The target was a putative pterin-4-alpha-carbinolamine dehydratase from Pseudomonadota.

Target sequence: MTTTTPSSMLPKKDWSRESRRALSPTEVVAQLGLLPGWRLAGDGADVAIEKSFTFANYHETMAFVNAVAFIAHVQDHHPDLSVHYGRCTVRLNTHDVGGISATDVECATRIDALLLLQAA

Starting nanobody, numbered sequentially along the chain: QVQLQESGGGLVQAGGSLRLSCAVSGISVSTHDMYWYRQAPGKQRELVAIITKGGRLYYADSAKGRFTISRDNTKNTVYLQMDNLKPEDTAVYYCNAFEKDPQYWGQGTQVTVSS

The two are predicted to dock like this:
């Protein structure tokens, strides 16, 4: 009988050392300036950043969705997704702080980086 | 047909004021988040101000305290009041509307601030 537990193949970001807070309105504007195509969405505690990604077909859309799921797992932070035949809308918010946090911005940055792989 | 038309730009001396207008048709300014962007020659477009459909105001650090975004729902128009203008504010200013895709853009209005 083997007793060895396999190590996780997908390590997760440890947020325990981060001070997570809602970004101020000025900080949100600064971060959106660095995130091409990301926009405000929602209101109040549900305020979020959002971007729609378009694709030629469902296979490409779902490949993107799976890549986003990988990022969400590694970041231990999961966006809301709206998935259609040729479009995926990604919405990021940090419910614990009632707004947009640096976690949302980091996830958005990593998701945008997926598009750079196709450009190569 | 959705149209956003900016106006109110021009040449102004440093320290002066301008009020930009974005007249909107085909959609309501009350149901969209309304943005002002600017783009100086040879630079990337930058976000200046947002008024959300819920009425919340967001400003870039460079605009905070000098610029005021506002909305008149009866005229379906968004404004950017720009006070204490500086040469660094010289740019083409664009109005943008977003609720969900597609987003809508105006043609831009030139603001030139001379020293």
């Amino acid at each position: 009988m083997t007793t060895t537990t396999p190590s996780s193949m997908l390590p997760k970001k440890d947020w325990s050392r981060e001070s997570r807070r809602a970004l101020s309105p000025t900080e949100v504007v600064a971060q959106l300036g660095l995130l091409p195509g990301w926009r405000l969405a929602g209101d109040g505690a549900d305020v979020a950043i959002e971007k729609s990604f378009t694709f030629a077909n469902y296979h490409e859309t779902m490949a993107f969705v799976n890549a986003v799921a990988f990022i969400a797992h590694v970041q231990d932070h999961h966006p809301d997704l709206s998935v259609h035949y040729g479009r995926c809308t990604v919405r990021l918010n940090t419910h614990d702080v009632g707004g947009i946090s640096a976690t949302d911005v980091e996830c958005a940055t990593r998701i945008d980086a997926l598009l750079l792989l196709q450009a190569a | 047909q959705v149209q956003l038309q900016e106006s109110g730009g021009g040449l102004v001396q440093a320290g002066g004021s301008l009020r930009l207008s974005c007249a909107v048709s085909g959609i309501s300014v009350s149901t969209h988040d309304m943005y002002w962007y600017r783009q100086a020659p040879g630079k990337q477009r930058e976000l200046v101000a947002i008024i959300t459909k819920g009425g919340r105001l967001y400003y870039a650090d460079s605009a905070k305290g000098r610029f005021t975004i506002s909305r008149d729902n009866t005229k379906n128009t968004v404004y950017l009041q720009m006070d204490n203008l500086k040469p660094e504010d010289t740019a083409v200013y664009y109005c943008n509307a977003f609720e969900k895709d597609p987003q809508y853009w105006g043609q831009g209005t030139q603001v030139t601030v001379s020293s």

All structures and effects on binding were computed, and none was tested by experiment.

## Trial 1: position 99

The binder's glutamate 99, a CDR3 residue with no stable target contact, was changed to tyrosine. Predicted affinity rose, and the variant became the incumbent, the design on which further swaps were made. Tyr99 made no stable contact either, so the contacts did not explain the gain.

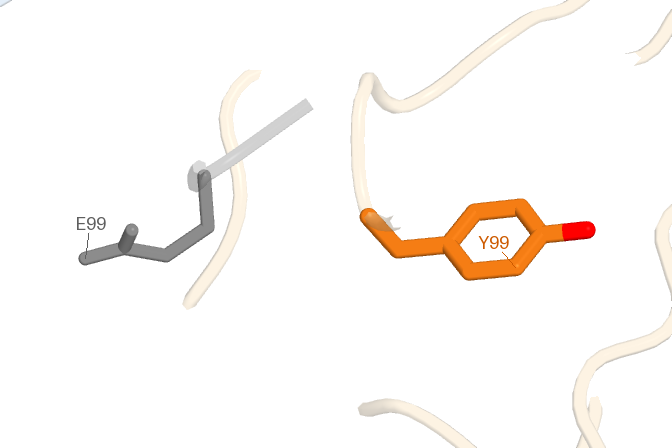
Glutamate 99 (gray) to tyrosine (orange), with no target residues (blue in other close-ups) near enough to draw. Each close-up shows one of several predicted models, with close polar atoms joined by dashes; a bond that most other predictions lack is treated as absent in the text.

## Trial 2: positions 35, 59 and 101

The binder swaps were tyrosine 35 to tryptophan, tyrosine 59 to isoleucine and aspartate 101 to glutamate. Tyr35 had hydrogen-bonded to the backbone of target Leu40, and Tyr59 had grazed target Thr26 and Val29. Asp101 had formed a salt bridge with target Arg39 and a hydrogen bond with target Ser52.

The variant ranked far lower and was dropped. The nanobody docked differently, with Trp35 against target Pro25 and neither Ile59 nor Glu101 engaged. Losing the Tyr35 hydroxyl may have contributed to the shift.

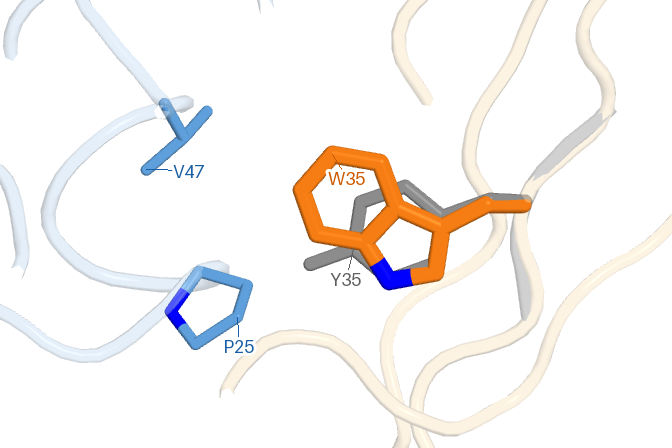
Tyrosine 35 to tryptophan, overlaid in the new pose, with target Pro25 and Val47.

## Trial 3: position 35

Binder tyrosine 35, hydrogen-bonded to the backbone of target Leu40, was changed to proline. Predicted affinity fell sharply, and the incumbent stayed. No reliable complex emerged. Proline cannot supply that bond and may also have distorted the binder's strand.

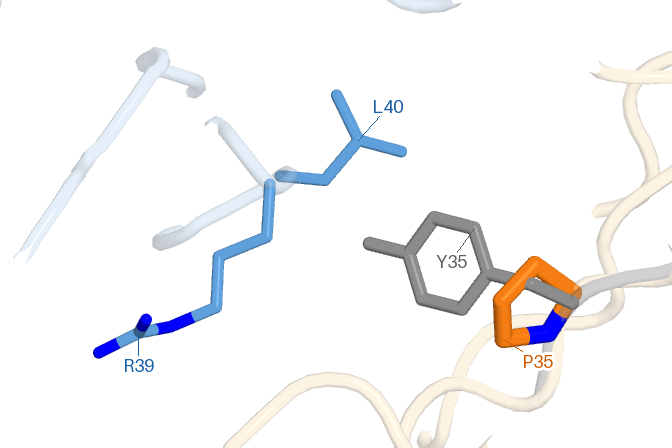
Tyrosine 35 to proline, overlaid on the earlier pose, with target Arg39 and Leu40.

## Trial 4: positions 35, 58 and 101

This trial changed binder tyrosine 35 to arginine, tyrosine 58 to arginine and aspartate 101 to serine. Tyr58 had rested against target Pro25, Val28, Val29 and Leu40, while Tyr35 had bonded to target Leu40 and Asp101 to target Arg39 and Ser52.

The variant was expected to be a much weaker binder and was discarded. Its placement was uncertain. A charge in the nonpolar patch around binder position 58 was one plausible cause.

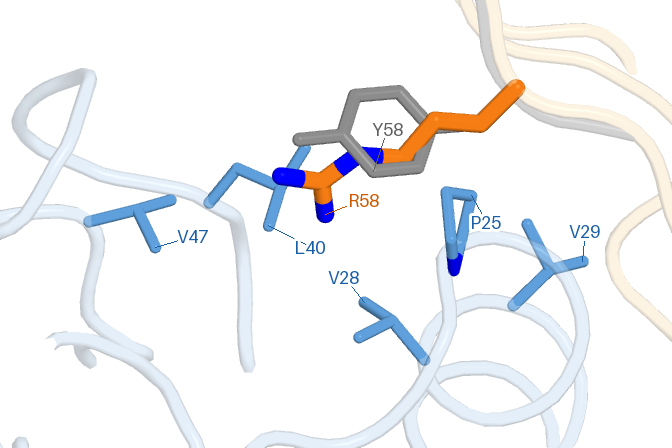
Tyrosine 58 to arginine, overlaid near target Pro25, Val28, Val29 and Leu40.

## Trial 5: position 33

Binder aspartate 33, which had only brushed target Leu40, was changed to asparagine. Predicted binding was improved, and the swap joined Tyr99 in the incumbent. Asn33 hydrogen-bonded to the backbone of target Gly42. Binder Thr52 and the backbone of binder Gly54 also gained hydrogen bonds to target Asp43. An amide can donate hydrogen bonds where a carboxylate cannot, and removing the negative charge probably eased the approach to this acidic target loop.

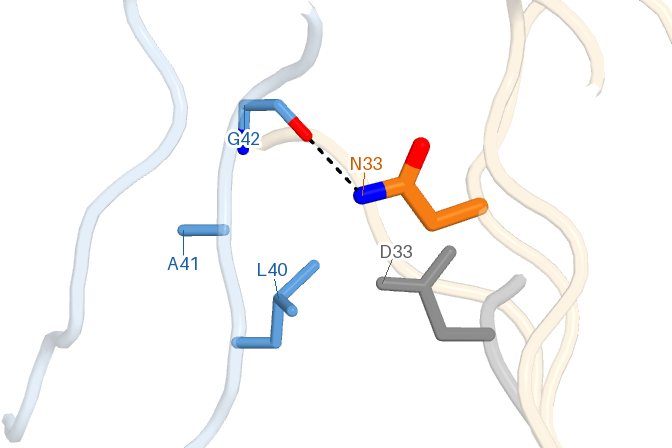
Aspartate 33 to asparagine, with target Leu40, Ala41 and Gly42.

## Trial 6: position 52

Binder threonine 52, which had lain against target Asp43 and hydrogen-bonded to it, was changed to lysine. Predicted binding was greatly reduced, so threonine stayed. The variant had no convincing pose. Although its charge complemented the aspartate, lysine may have been too long for the space.

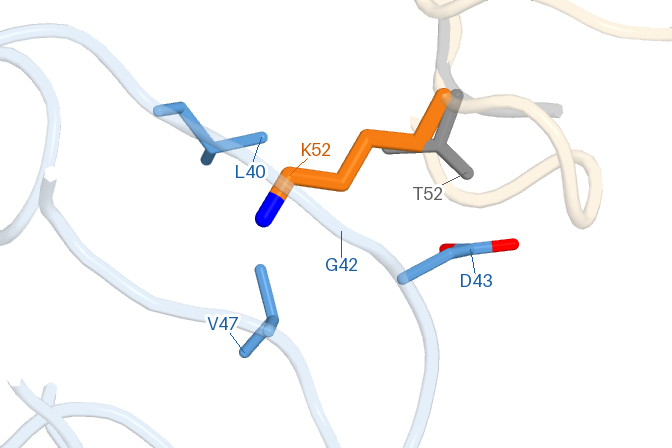
Threonine 52 to lysine, overlaid near target Leu40, Gly42, Asp43 and Val47.

## Trial 7: positions 35, 58 and 101

The binder swaps were tyrosine 35 to tryptophan, tyrosine 58 to lysine and aspartate 101 to phenylalanine. The tyrosines had held the target's Leu40 backbone and nonpolar patch, respectively, while Asp101 now sat near the like charge of target Glu50.

This combination ranked far below the incumbent and was rejected. It could not be placed reliably. Losing both tyrosines probably outweighed any relief of charge repulsion.

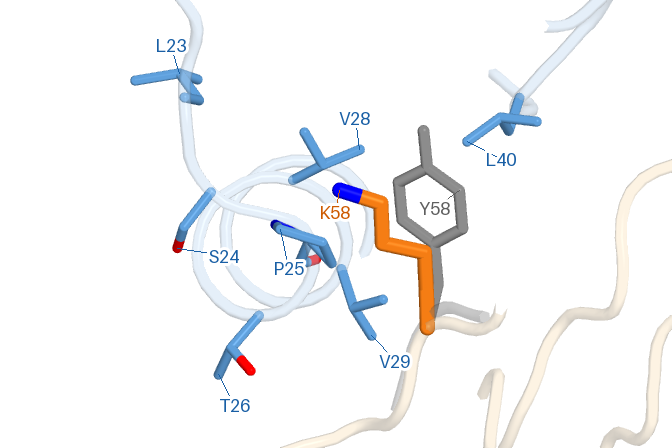
Tyrosine 58 to lysine, overlaid near target Pro25, Val28, Val29 and Leu40.

## Trial 8: positions 58, 59 and 99

Binder tyrosine 58 went to lysine, tyrosine 59 to leucine and tyrosine 99 to phenylalanine. Tyr58 had covered the nonpolar patch, Tyr59 had skimmed target Thr26 and Val29, and Tyr99 had by now settled against target Gly42.

Predicted affinity fell steeply, and none of the swaps was kept. No clear binding mode remained. Lysine on a nonpolar surface was again a suspect, though its effect was not isolated.

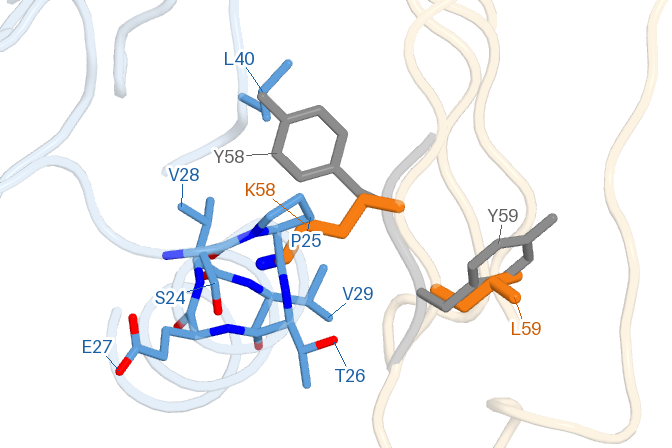
Tyrosine 58 to lysine and tyrosine 59 to leucine, overlaid near target Pro25, Thr26, Val29 and Leu40.

## Trial 9: position 58

Binder tyrosine 58, seated on target Pro25, Val28, Val29 and Leu40, was changed to tryptophan. The swap was expected to reduce affinity greatly and was not retained. The modeled complex was unreliable, suggesting that the larger ring fitted poorly despite being aromatic.

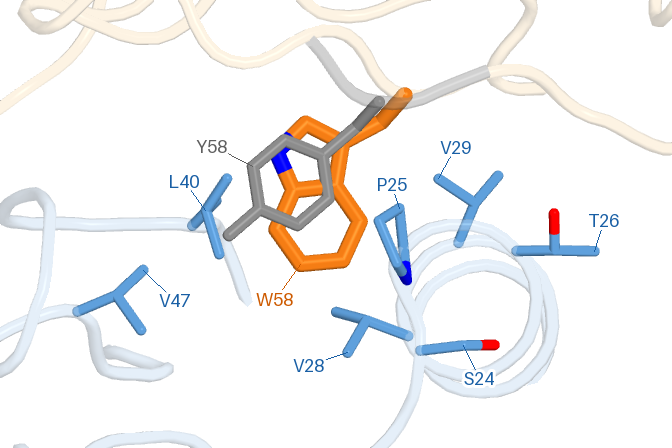
Tyrosine 58 to tryptophan, with target Pro25, Val28, Val29 and Leu40.

## Trial 10: positions 33, 58 and 98

This trial changed binder asparagine 33 to serine, tyrosine 58 to phenylalanine and phenylalanine 98 to aspartate. Asn33 had bonded to the backbone of target Gly42, Tyr58 had covered the nonpolar patch, and Phe98 had leaned on target Arg39, Ala41 and Glu50.

The variant ranked far lower, leaving the incumbent in place. Phe58 still covered the patch, but Ser33 only grazed target Leu40 and Asp98 retained only target Arg39. Binder Thr52 and Tyr99 also lost their packing against the target loop. The missing backbone bond and an acid introduced near target Glu50 could both have contributed.

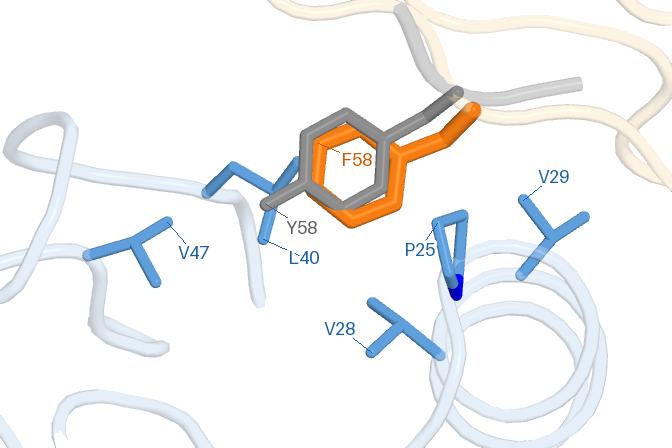
Tyrosine 58 to phenylalanine, with target Pro25, Val28, Val29 and Leu40.

## Trial 11: positions 50, 54 and 98

The binder swaps were isoleucine 50 to valine, glycine 54 to tyrosine and phenylalanine 98 to arginine. Ile50 had touched target Leu40, the Gly54 backbone had bonded to target Asp43, and Phe98 had met target Arg39, Ala41 and Glu50.

Predicted binding was much reduced, and the incumbent stood. No dependable pose was found. Crowding at the target loop, looser packing and repulsion from target Arg39 were all possible causes.

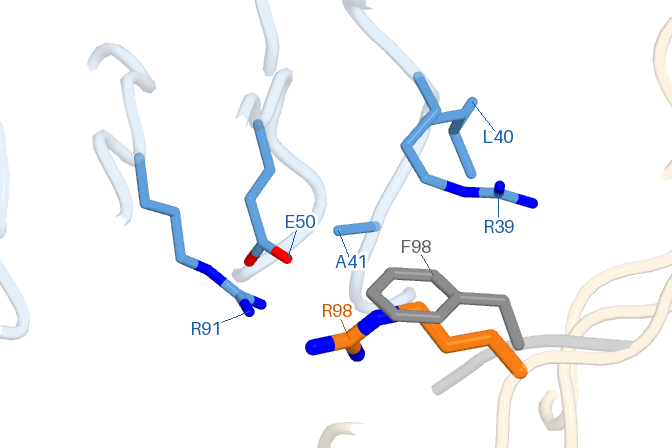
Phenylalanine 98 to arginine, overlaid near target Arg39, Ala41, Glu50 and Arg91.

## Trial 12: position 96

Binder asparagine 96, which had no persistent target contact, was changed to tryptophan. A far weaker binder was predicted, and the swap was dropped. The pose became uncertain. Lost contacts could not explain this, but the bulky ring may have disturbed the base of CDR3.

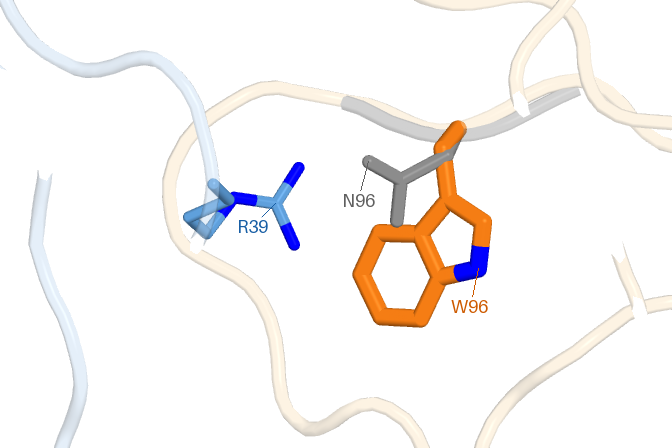
Asparagine 96 to tryptophan, overlaid near target Arg39.

## Trial 13: positions 29, 98 and 103

Binder valine 29 went to isoleucine, phenylalanine 98 to tyrosine and glutamine 103 to glutamate. The valine had made no stable contact, Phe98 had met target Arg39, Ala41 and Glu50, and Gln103 had hydrogen-bonded to target Arg39.

Predicted binding was essentially unchanged, so the incumbent stayed. Tyr98 hydrogen-bonded to target Glu50, Glu103 formed a salt bridge with target Arg39, and Ile29 remained unengaged. The new polar interactions may only have repaid the cost of shedding water.

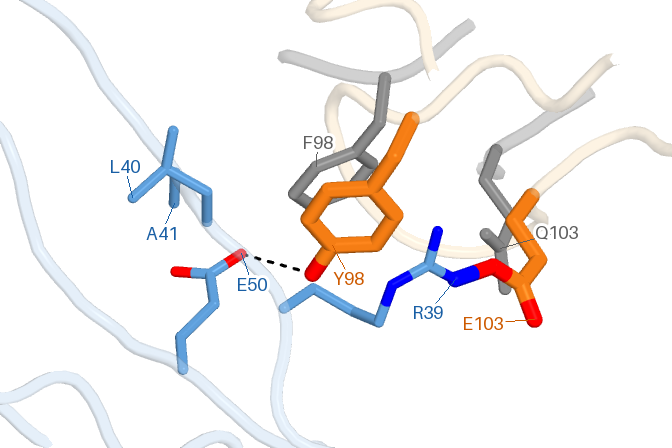
Phenylalanine 98 to tyrosine and glutamine 103 to glutamate, with target Arg39 and Glu50.

## Trial 14: position 101

Binder aspartate 101, close to the like charge of target Glu50, was changed to asparagine. The variant ranked about level with the incumbent and was not adopted. Asn101 hydrogen-bonded to target Arg39, suggesting that a neutral polar group could serve about as well as an acid here.

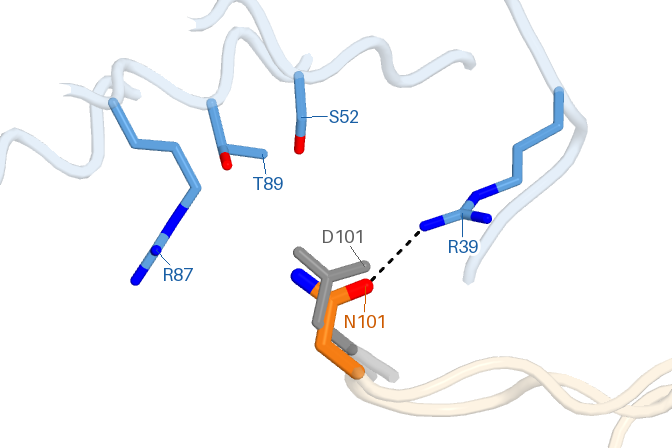
Aspartate 101 to asparagine, with target Arg39, Ser52, Arg87 and Thr89.

## Trial 15: position 58

Binder tyrosine 58, on the target's nonpolar patch, was changed to phenylalanine, this time alone. Predicted affinity fell, though less than with tryptophan, and tyrosine stayed. Phe58 kept target Pro25, Val28 and Leu40 but lost target Val29. The hydroxyl may have helped seat the ring, although phenylalanine had reached the whole patch in trial 10.

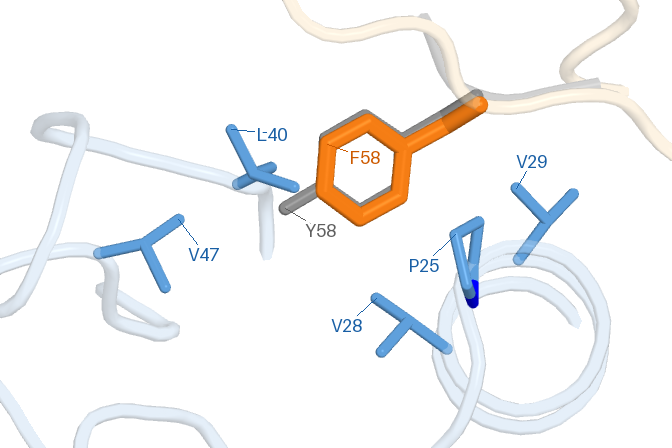
Tyrosine 58 to phenylalanine, with target Pro25, Val28, Val29, Leu40 and Val47.

## Trial 16: positions 31, 54 and 102

The binder swaps were threonine 31 to asparagine, glycine 54 to serine and proline 102 to arginine. Only Gly54 had made a stable contact, through its backbone to target Asp43.

Together they were expected to enhance affinity, and all entered the incumbent. Ser54 hydrogen-bonded to target Asp43, while Asn31 and Arg102 made no lasting contact. Binder Thr52 released target Asp43, binder Asn33 moved its bond from the backbone of target Gly42 to that of Leu40, and binder Leu47 gained packing against target Leu32 and Gly33. Serine may have helped reseat the interface, but no single swap could be credited.

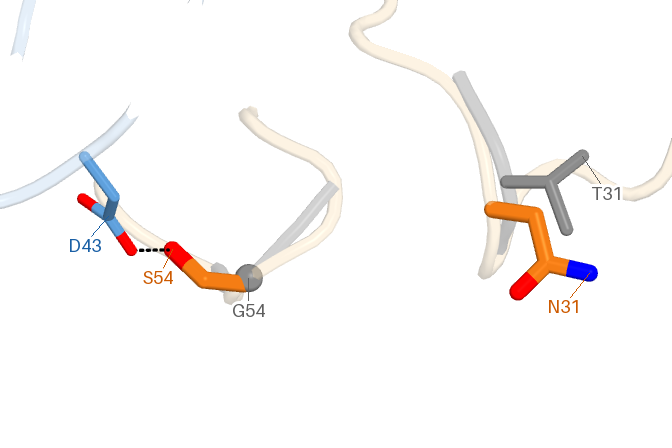
Glycine 54 to serine and threonine 31 to asparagine, overlaid in the new pose, with target Asp43.

## Trial 17: position 102

Binder arginine 102, without a stable target contact, was changed to leucine. Predicted affinity held about steady, and arginine was kept. Leu102 was likewise unengaged, suggesting that charge mattered little here.

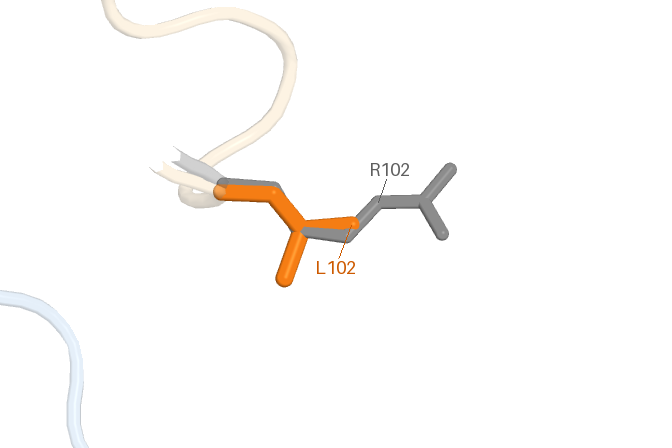
Arginine 102 to leucine, with no target residue near enough to draw.

## Trial 18: positions 33, 50 and 103

Binder asparagine 33 went to glutamine, isoleucine 50 to serine and glutamine 103 to alanine. Asn33 had bonded to the backbone of target Leu40, Ile50 had pressed against the same residue, and Gln103 had brushed target Gly37.

The variant ranked far lower and was discarded. It had no trustworthy pose. A longer amide and the loss of a nonpolar side chain may together have loosened the fit around target Leu40.

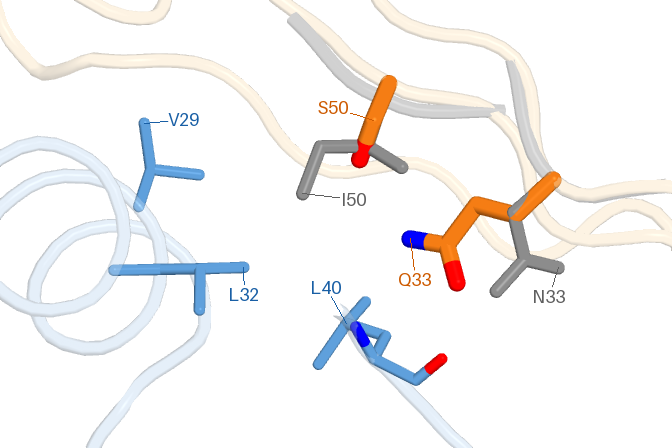
Asparagine 33 to glutamine and isoleucine 50 to serine, overlaid near target Val29, Leu32 and Leu40.

## What the predictions favored

The best design came from trial 16 and ranked far above the start. It carried Asn31, Asn33, Ser54, Tyr99 and Arg102.

Final sequence: QVQLQESGGGLVQAGGSLRLSCAVSGISVSNHNMYWYRQAPGKQRELVAIITKSGRLYYADSAKGRFTISRDNTKNTVYLQMDNLKPEDTAVYYCNAFYKDRQYWGQGTQVTVSS

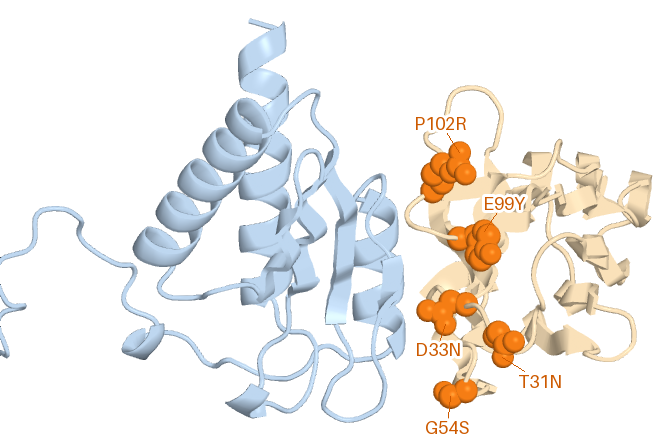
The final complex, with the target pale blue, the binder pale orange and the changed side chains as orange spheres.

The predictions favored an interface centered on target Leu40, with binder Asn33 and Tyr35 hydrogen-bonding to its backbone and binder Ile50 and Tyr58 packed against it. The neighboring target helix suited nonpolar surfaces: binder Tyr58 on target Pro25, Val28 and Val29, and binder Leu47 on target Val29, Leu32 and Gly33. Tyrosine outperformed both other aromatics tried at position 58.

Near the target's Asp43 loop, the favored binder residues were compact, neutral and polar: Asn33, Thr52 and Ser54. Around target Arg39, the models accepted phenylalanine or tyrosine at binder position 98 and aspartate or asparagine at 101, and additional polar bonds there brought no clear gain. Binder Tyr99 was preferred to glutamate for reasons the contacts left open.

Single swaps argued against proline at binder position 35, lysine at 52, phenylalanine or tryptophan at 58 and tryptophan at 96. Combined swaps suggested, less firmly, avoiding other replacements of Tyr35, smaller residues at 50 and charges at 58 or 98.